# Pairing strands with a gamma-butyrobetaine hydroxylase-like domain

An exposed strand edge poses a chemical problem: its backbone offers hydrogen bonds that water already satisfies. A binder must replace that water while fitting the neighbouring side chains. Here the target is a gamma-butyrobetaine hydroxylase-like N-terminal domain-containing protein from Pseudomonadota, possibly just one domain of it, and the binder is a 77-residue miniprotein.

Target sequence: MSLTTPLPARLTVHRQTRVLEIVFEDGASFRIPFELMRVYSPSAEVRGHGPGQETLQTGKREVLIDALEPVGNYAVQPTFSDGHDTGIFTWEYLYFLGAEQDRLWSEYLSRLAKAGANRETPVPQQGAGGTGGCGHGARHDH

Starting binder: PFFRINPAFPGLTLTLRFARNRRGDLVPTYYRLRADGRYLGEAYNDDPDRPFSREDREELRRLEERYDIRFRFPFRR

A model of the two together, with the target as the first chain:
Amino acid sequence: MSLTTPLPARLTVHRQTRVLEIVFEDGASFRIPFELMRVYSPSAEVRGHGPGQETLQTGKREVLIDALEPVGNYAVQPTFSDGHDTGIFTWEYLYFLGAEQDRLWSEYLSRLAKAGANRETPVPQQGAGGTGGCGHGARHDH
Amino acid sequence: PFFRINPAFPGLTLTLRFARNRRGDLVPTYYRLRADGRYLGEAYNDDPDRPFSREDREELRRLEERYDIRFRFPFRR
């Protein structure tokens, strides 16, 4: 099956600034934070098995990408510095992340705030409602 | 893997460019490595149906050893 999503022409892994720069053959260019990729990783660990089963990812502010492995001609499988390597990022998904990153980032920050969590401290998470008795989220009340 | 970087080097920047070979596969044809803004080395192959030249493979190997990186093409063909 032919994909309509353009293929990448260039990838730059900026570990100092923690962004993946990707230029597609159609000329579209995105700078996608490693953290955004990590917290929206398409792996089952993050997505679960359907809507409402996602696991909120916390403490990923400083994550790096340590490796990229091709998957056929349609995707890459990164290894993140926290050991997460089960997400297969299609070129279509990377294009989506790049194009929608501001909205996705705002949604992620809202989820963190609602859970009393943050980007610096990893906490145990359950798919839903697991933070109601969170012992460390009481630092800031809103 | 296109590459693997030792976690001890968080300041590395790696650029890859791609072309399609005659089978339609997406293959790297360019690597450039920088650290903290400093250019460290590069290798370019303008023919995606051929391996990198001996000189470019030797440069990639130098970078692998010096910075503990693994590239896909320096050890093949």

All structures are predicted, and every binding outcome is inferred from them without measurement.

The binder's first strand pairs with target Asp66 and Leu68, while its second runs along the target from Ala9 to Arg15. Each variant is compared with the parent, the best design so far.

## The second strand and nearby loops

With p.Arg20Ser/p.Gly37Thr in place, predicted binding falls. Binder Arg20 lies against target Leu7 and forms a salt bridge with target Glu25, whereas the short serine only grazes Leu7. Loop position 37 loses its faint contact with target Gln16. Either substitution could be responsible.

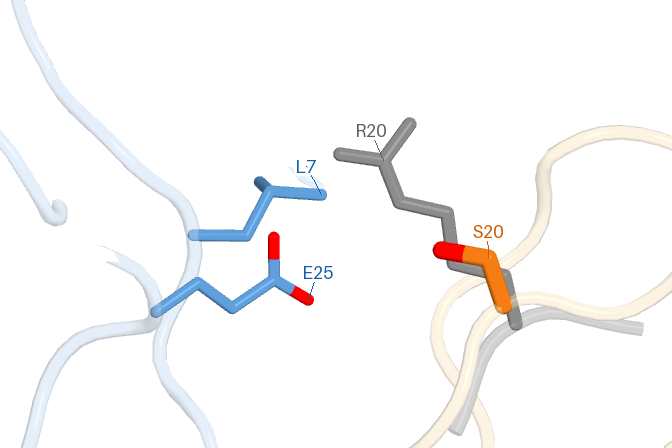
Close-up of p.Arg20Ser near target Leu7 and Glu25, with the old side chain gray, the new one orange and target residues blue. The close-ups each come from a single predicted structure, whose polar contacts are dashed; the description keeps to bonds found in a majority of the models.

The p.Gly11Asp/p.Phe18Leu pair boosts predicted affinity. Leu18 keeps phenylalanine's backbone hydrogen bond to target Ala9 and contact with target Leu11, and adds target Pro8. Asp11, like glycine, just brushes target Gln16. Elsewhere, binder Leu16 meets target Leu11 and binder Gly24 bonds to target Asn73, although the Arg20 salt bridge disappears. Leucine may fit this nonpolar patch better, but its effect is not isolated. Both substitutions enter the parent.

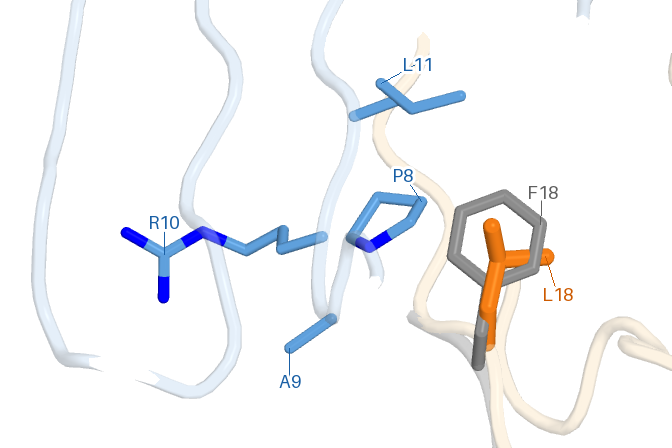
Close-up of p.Phe18Leu with target Pro8, Ala9, Arg10 and Leu11.

For p.Leu12Gln/p.Thr15Ser, the computed verdict is a severely impaired binder. Gln12 retains the backbone bond to target Arg15. Ser15 still hydrogen-bonds to target Thr12 but loses target Arg10, and binder Phe9 and Leu18 release target Arg15 and Leu11, respectively. Removing nonpolar bulk may loosen the strand.

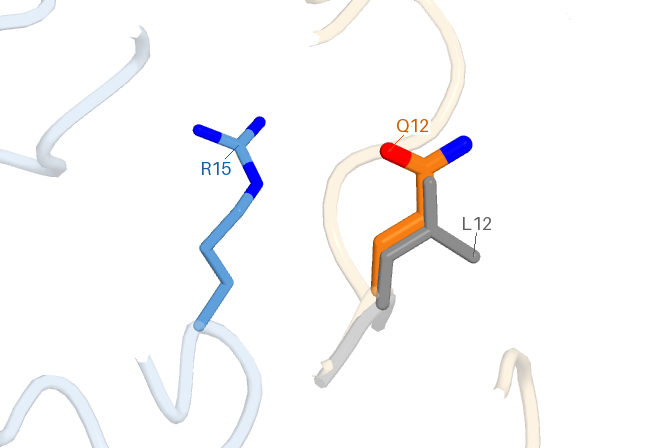
Close-up of p.Leu12Gln beside target Arg15.

## The N-terminal strand and its neighbours

With p.Phe3Gln/p.Ile5Glu, predicted binding drops steeply. Binder Phe3 covers target Val13, Ala67 and Leu68, while Ile5 rests against target Arg15 and bonds to the target's Asp66 backbone. Gln3 finds no lasting partner, Glu5 only skims target Arg18, and the binder shifts. Polar side chains probably cannot replace this hydrophobic cover.

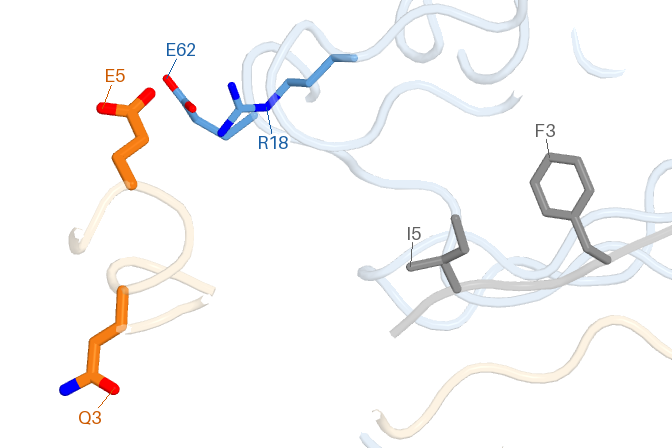
Close-up of p.Phe3Gln/p.Ile5Glu near target Arg18 and Glu62, with the old binder laid onto the new pose.

The p.Phe2Trp/p.Leu16Val/p.Asp25Arg combination raises predicted affinity. Binder Phe2 touches target Pro70 and Val76; the larger Trp2 spans Leu11, Pro70 and Trp91, keeping the backbone bond to target Leu68. Val16 retains its backbone bond to target Leu11 but gives up side-chain contact, and Arg25 loses aspartate's hydrogen bond to target Asn73. Binder Asn6 gains a bond to target Arg15. The indole's reach is a plausible cause, though three changes share the result. All are carried forward.

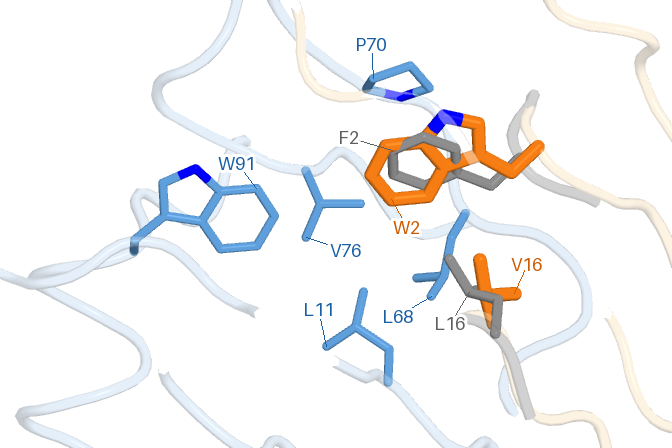
Close-up of p.Phe2Trp/p.Leu16Val with target Leu11, Leu68, Pro70, Val76 and Trp91.

The p.Pro10Val/p.Arg17Glu variant is modelled as an equivalent binder. Loop position 10 trades a backbone bond with target Gln16 for contact with target Leu64. Glu17 forms a salt bridge with target Arg10, where arginine merely lay alongside. The new charge pair brings no net gain, and the parent stays.

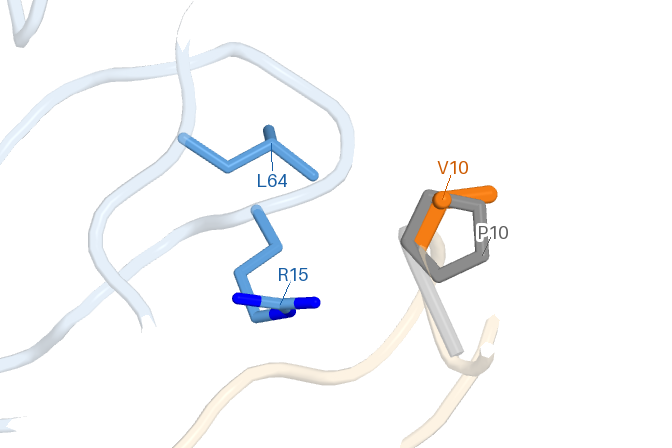
Close-up of p.Pro10Val near target Arg15 and Leu64.

With p.Trp2Phe/p.Ile5Leu in place, computed binding falls. Phe2 touches target Leu11, Pro70 and Val76 but misses Trp91. Leu5 reproduces isoleucine's contacts, while binder Pro10 loses its bond to target Gln16. The smaller ring is a reasonable suspect.

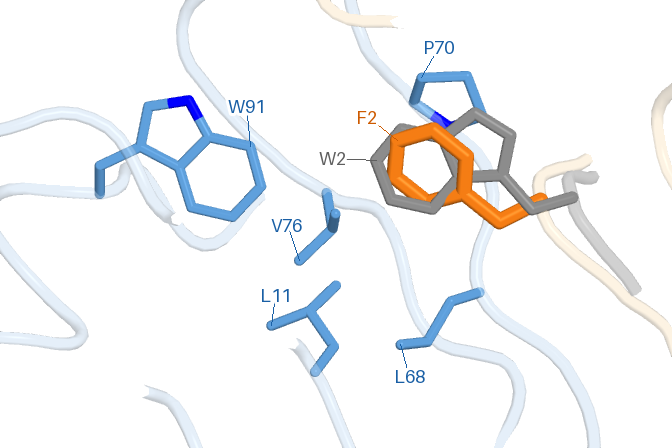
Close-up of p.Trp2Phe with target Leu11, Leu68, Pro70, Val76 and Trp91.

The p.Pro1Asn/p.Trp2Leu/p.Asn6Asp substitutions badly compromise predicted affinity. None of the new residues holds the target: position 1 leaves Glu69, position 2 leaves its hydrophobic patch and backbone partner, and position 6 leaves Arg15. Leucine may be too small to anchor this end of the binder.

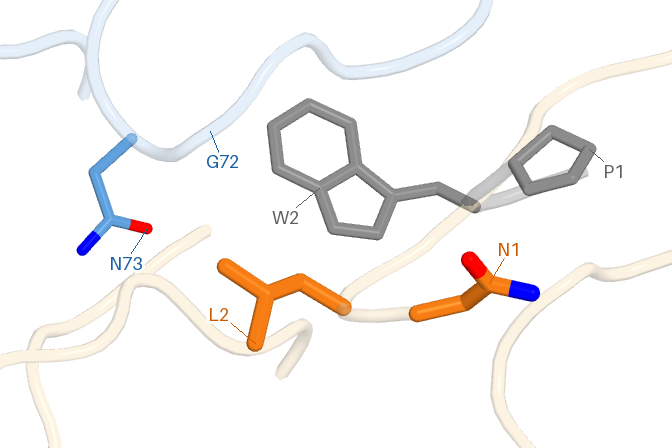
Close-up of p.Trp2Leu/p.Pro1Asn near target Gly72 and Asn73, with the old binder laid onto the new pose.

## Loops and the second and third strands

For p.Asn6Tyr/p.Leu18Glu, the prediction is a greatly impaired binder. In the parent, Asn6 bonds to target Arg15, and Leu18 sits against target Pro8 while pairing with Ala9. The variant cannot be placed reliably, so its contacts are unknown. A carboxylate on that nonpolar patch could be costly, as could a bulky ring in the loop.

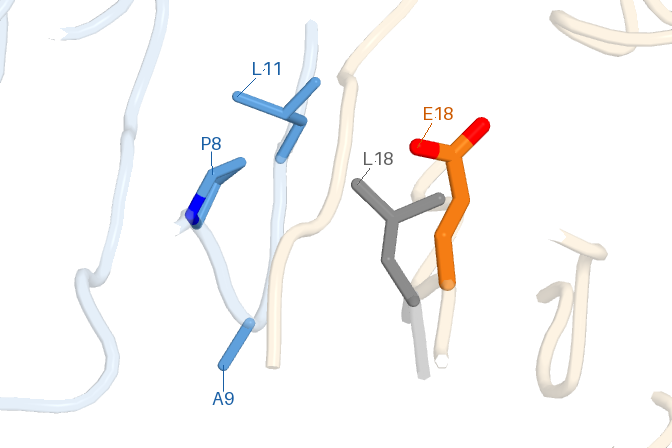
Close-up of p.Leu18Glu near target Pro8, Ala9 and Leu11, with the variant laid onto the earlier design's pose.

With p.Trp2Phe/p.Phe9Asp/p.Val16Leu, predicted binding declines. Phe2 touches target Pro70 and Val76 but loses Leu11 and Trp91. Asp9 preserves the loop's backbone bond to target Arg15, though binder Asn6 loses its own. Leu16 regains contact with target Leu11, apparently without making up the difference.

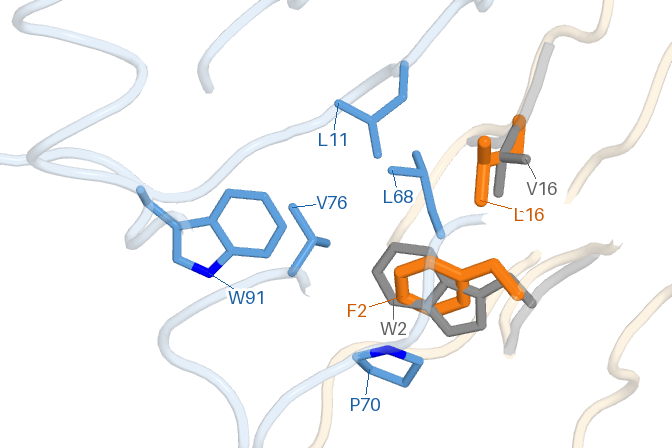
Close-up of p.Trp2Phe/p.Val16Leu with target Leu11, Leu68, Pro70, Val76 and Trp91.

The p.Arg4Pro/p.Gly24Leu/p.Leu26Pro combination sharply reduces predicted affinity. Position 4 leaves target Ala67, positions 24 and 26 lose their backbone bonds to target Asn73, and Pro26 lacks leucine's reach to target Pro8 and Trp91. Binder Trp2 also loses target Leu11 and Trp91. Proline has no amide hydrogen to donate and leucine restricts the backbone more than glycine, so the strands may be distorted.

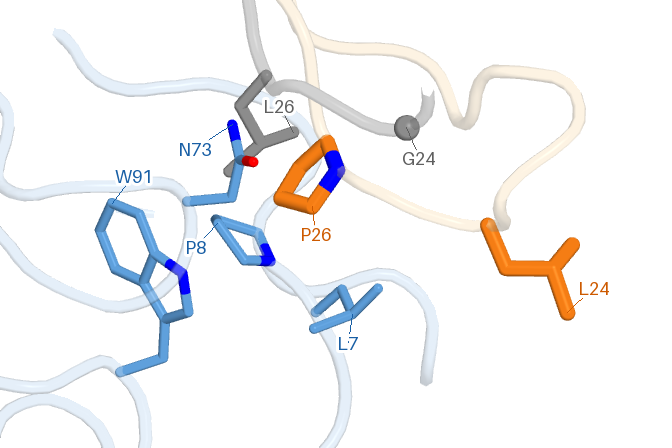
Close-up of p.Leu26Pro/p.Gly24Leu with target Leu7, Pro8, Asn73 and Trp91.

The computed verdict on p.Arg17Glu/p.Tyr30Phe is an equivalent binder. Glu17 again bridges to target Arg10, while neither ring at position 30 has a lasting target contact. Binder Val16 gains contact with target Leu11, and Pro10 loses its bond to target Gln16. Water may compete for the salt bridge, limiting its value. The parent is retained.

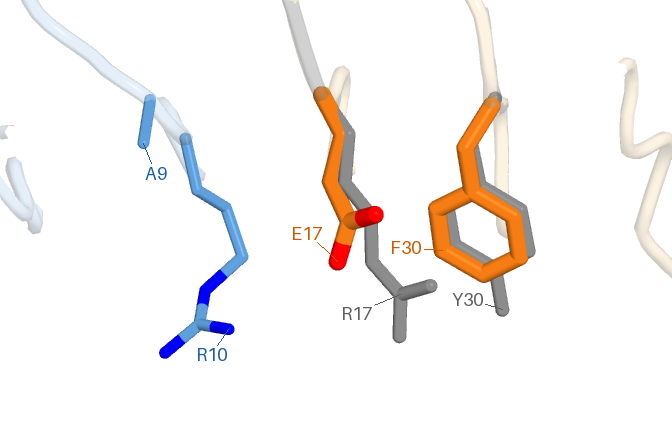
Close-up of p.Arg17Glu/p.Tyr30Phe with target Ala9 and Arg10 drawn.

## Side chains along the paired strands

With p.Phe3Trp/p.Arg25Ile in place, modelled binding falls. Trp3 keeps phenylalanine's contacts with target Val13, Ala67 and Leu68, adding Asp66 and a backbone bond to Leu68. Ile25, like arginine, hardly reaches target Asn73. These contacts do not explain the decline.

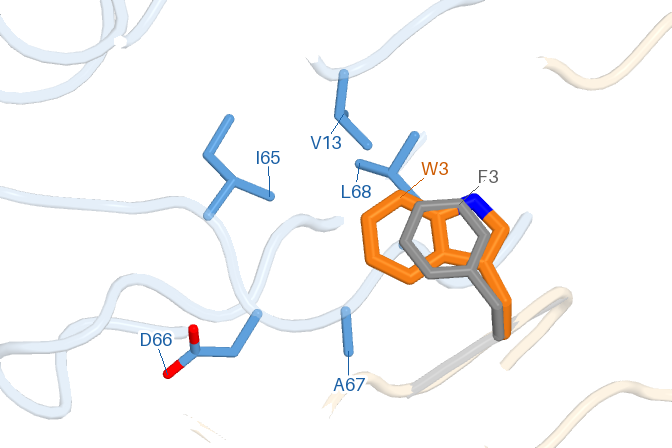
Close-up of p.Phe3Trp with target Val13, Ile65, Asp66, Ala67 and Leu68.

The p.Trp2Phe/p.Val16Leu/p.Leu18Phe substitutions compromise predicted affinity. All restore starting residues. Phe2 loses target Leu11 and Trp91, Leu16 keeps the backbone pairing, and Phe18 exchanges target Pro8 for Arg10 and Leu11. Binder Asn6 and Pro10 also lose their hydrogen bonds to the target. This supports the parent's residues as a set.

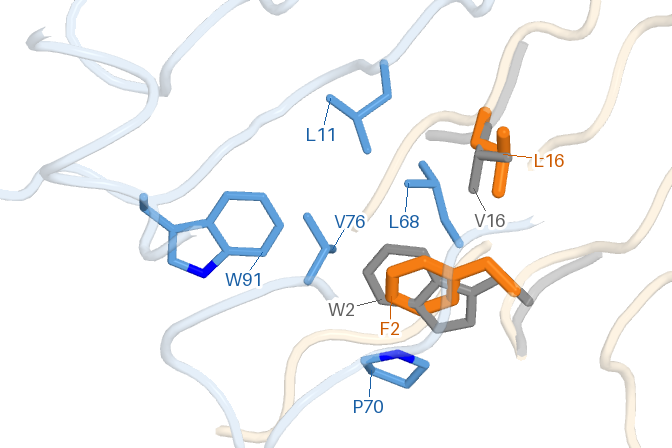
Close-up of p.Trp2Phe/p.Val16Leu with target Leu11, Leu68, Pro70, Val76 and Trp91.

For p.Trp2Phe/p.Arg4Ile/p.Arg25Asn, the prediction is an impaired binder. Ile4 keeps the contact with target Ala67 and Asn25 gains a hydrogen bond to target Asn73, but binder Asn6 releases target Arg15. Phe2 again touches target Val76 instead of Trp91. That exchange recurs whenever phenylalanine replaces Trp2, suggesting that reaching Trp91 matters, although no variant tests it alone.

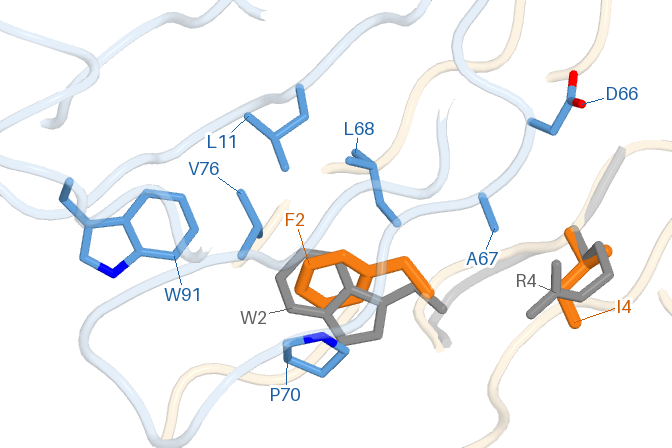
Close-up of p.Trp2Phe/p.Arg4Ile with target Leu11, Asp66, Ala67, Leu68, Pro70, Val76 and Trp91.

With p.Leu12Glu/p.Arg20Ile, predicted binding weakens. Glu12 keeps the backbone bond to target Arg15 without forming a salt bridge, and Ile20 still meets target Leu7. Binder Asn6 and Pro10 lose their bonds to target Arg15 and Gln16, hinting that Leu12 helps support the preceding loop.

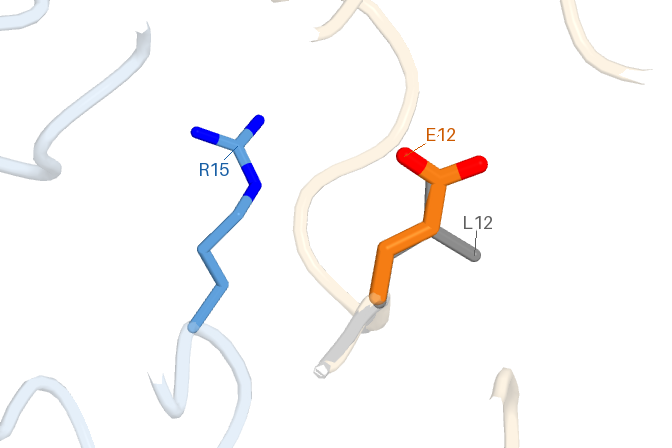
Close-up of p.Leu12Glu beside target Arg15.

The p.Phe3Arg/p.Asp11Tyr pair cuts predicted affinity drastically. Arg3 abandons target Val13, Ala67 and Leu68 and only grazes Asp66. Tyr11 makes fuller contact with target Gln16, but the binder shifts and Trp2 loses its backbone pairing. As with glutamine, a polar side chain at position 3 seems ill suited to this surface.

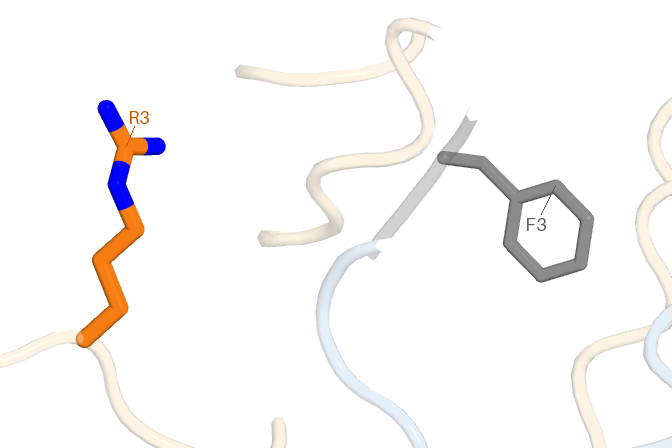
Close-up of p.Phe3Arg, with the old binder laid onto the new pose and no target residue close enough to draw.

The p.Phe9Asp/p.Leu12Tyr/p.Leu14Tyr variant is modelled as a severely impaired binder. Both tyrosines keep their backbone bonds, to target Arg15 and Val13 respectively, and Tyr12 adds contact with Arg15. However, Asp9 disengages, binder Asn6 and Asp36 lose their hydrogen bonds to the target, and binder Thr15 loses packing with target Thr12. The larger rings may crowd the strand and its neighbouring loop.

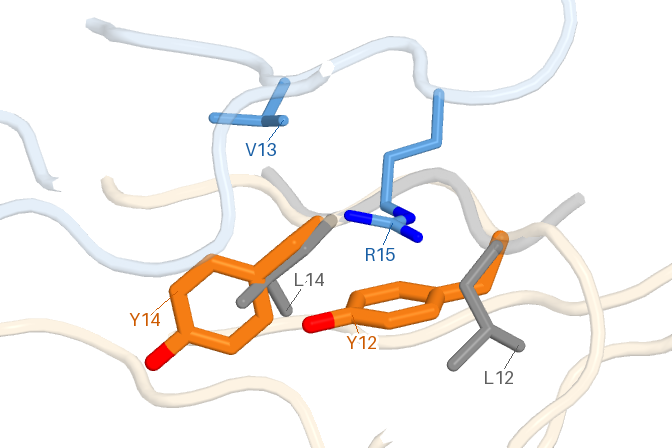
Close-up of p.Leu12Tyr/p.Leu14Tyr with target Val13 and Arg15.

## The whole interface

The best design carries p.Phe2Trp/p.Gly11Asp/p.Leu16Val/p.Phe18Leu/p.Asp25Arg. It is predicted to bind far better than the starting binder, with a confidently modelled interface.

Final binder: PWFRINPAFPDLTLTVRLARNRRGRLVPTYYRLRADGRYLGEAYNDDPDRPFSREDREELRRLEERYDIRFRFPFRR

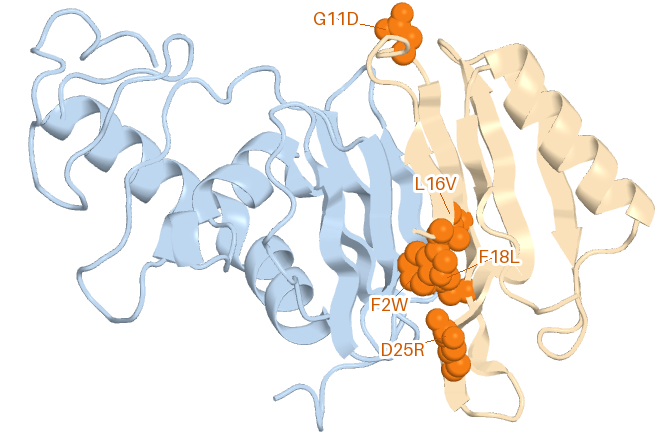
The final complex, with the target pale blue, the binder pale orange and side chains that differ from the start as orange spheres.

The predictions favor two paired strands backed by hydrophobic side chains, though every variant changes several positions at once. On the first strand, they favor Trp2 across target Leu11, Pro70 and Trp91, Phe3 over target Val13, Ala67 and Leu68, and Ile5 beside target Arg15. On the second, they favor aliphatic residues at 12, 14, 16 and 18, with Leu18 against target Pro8 and Thr15 bonded to target Thr12. Gly24 and Leu26 supply backbone bonds to target Asn73, and Leu26 also meets target Trp91.

Position 17 accepts either charge, and an extra salt bridge there brings no evident gain. The predictions argue against smaller side chains at 2, polar ones at 3, 5, 12 or 18, tyrosines at 12 and 14, and prolines in the contacting strands.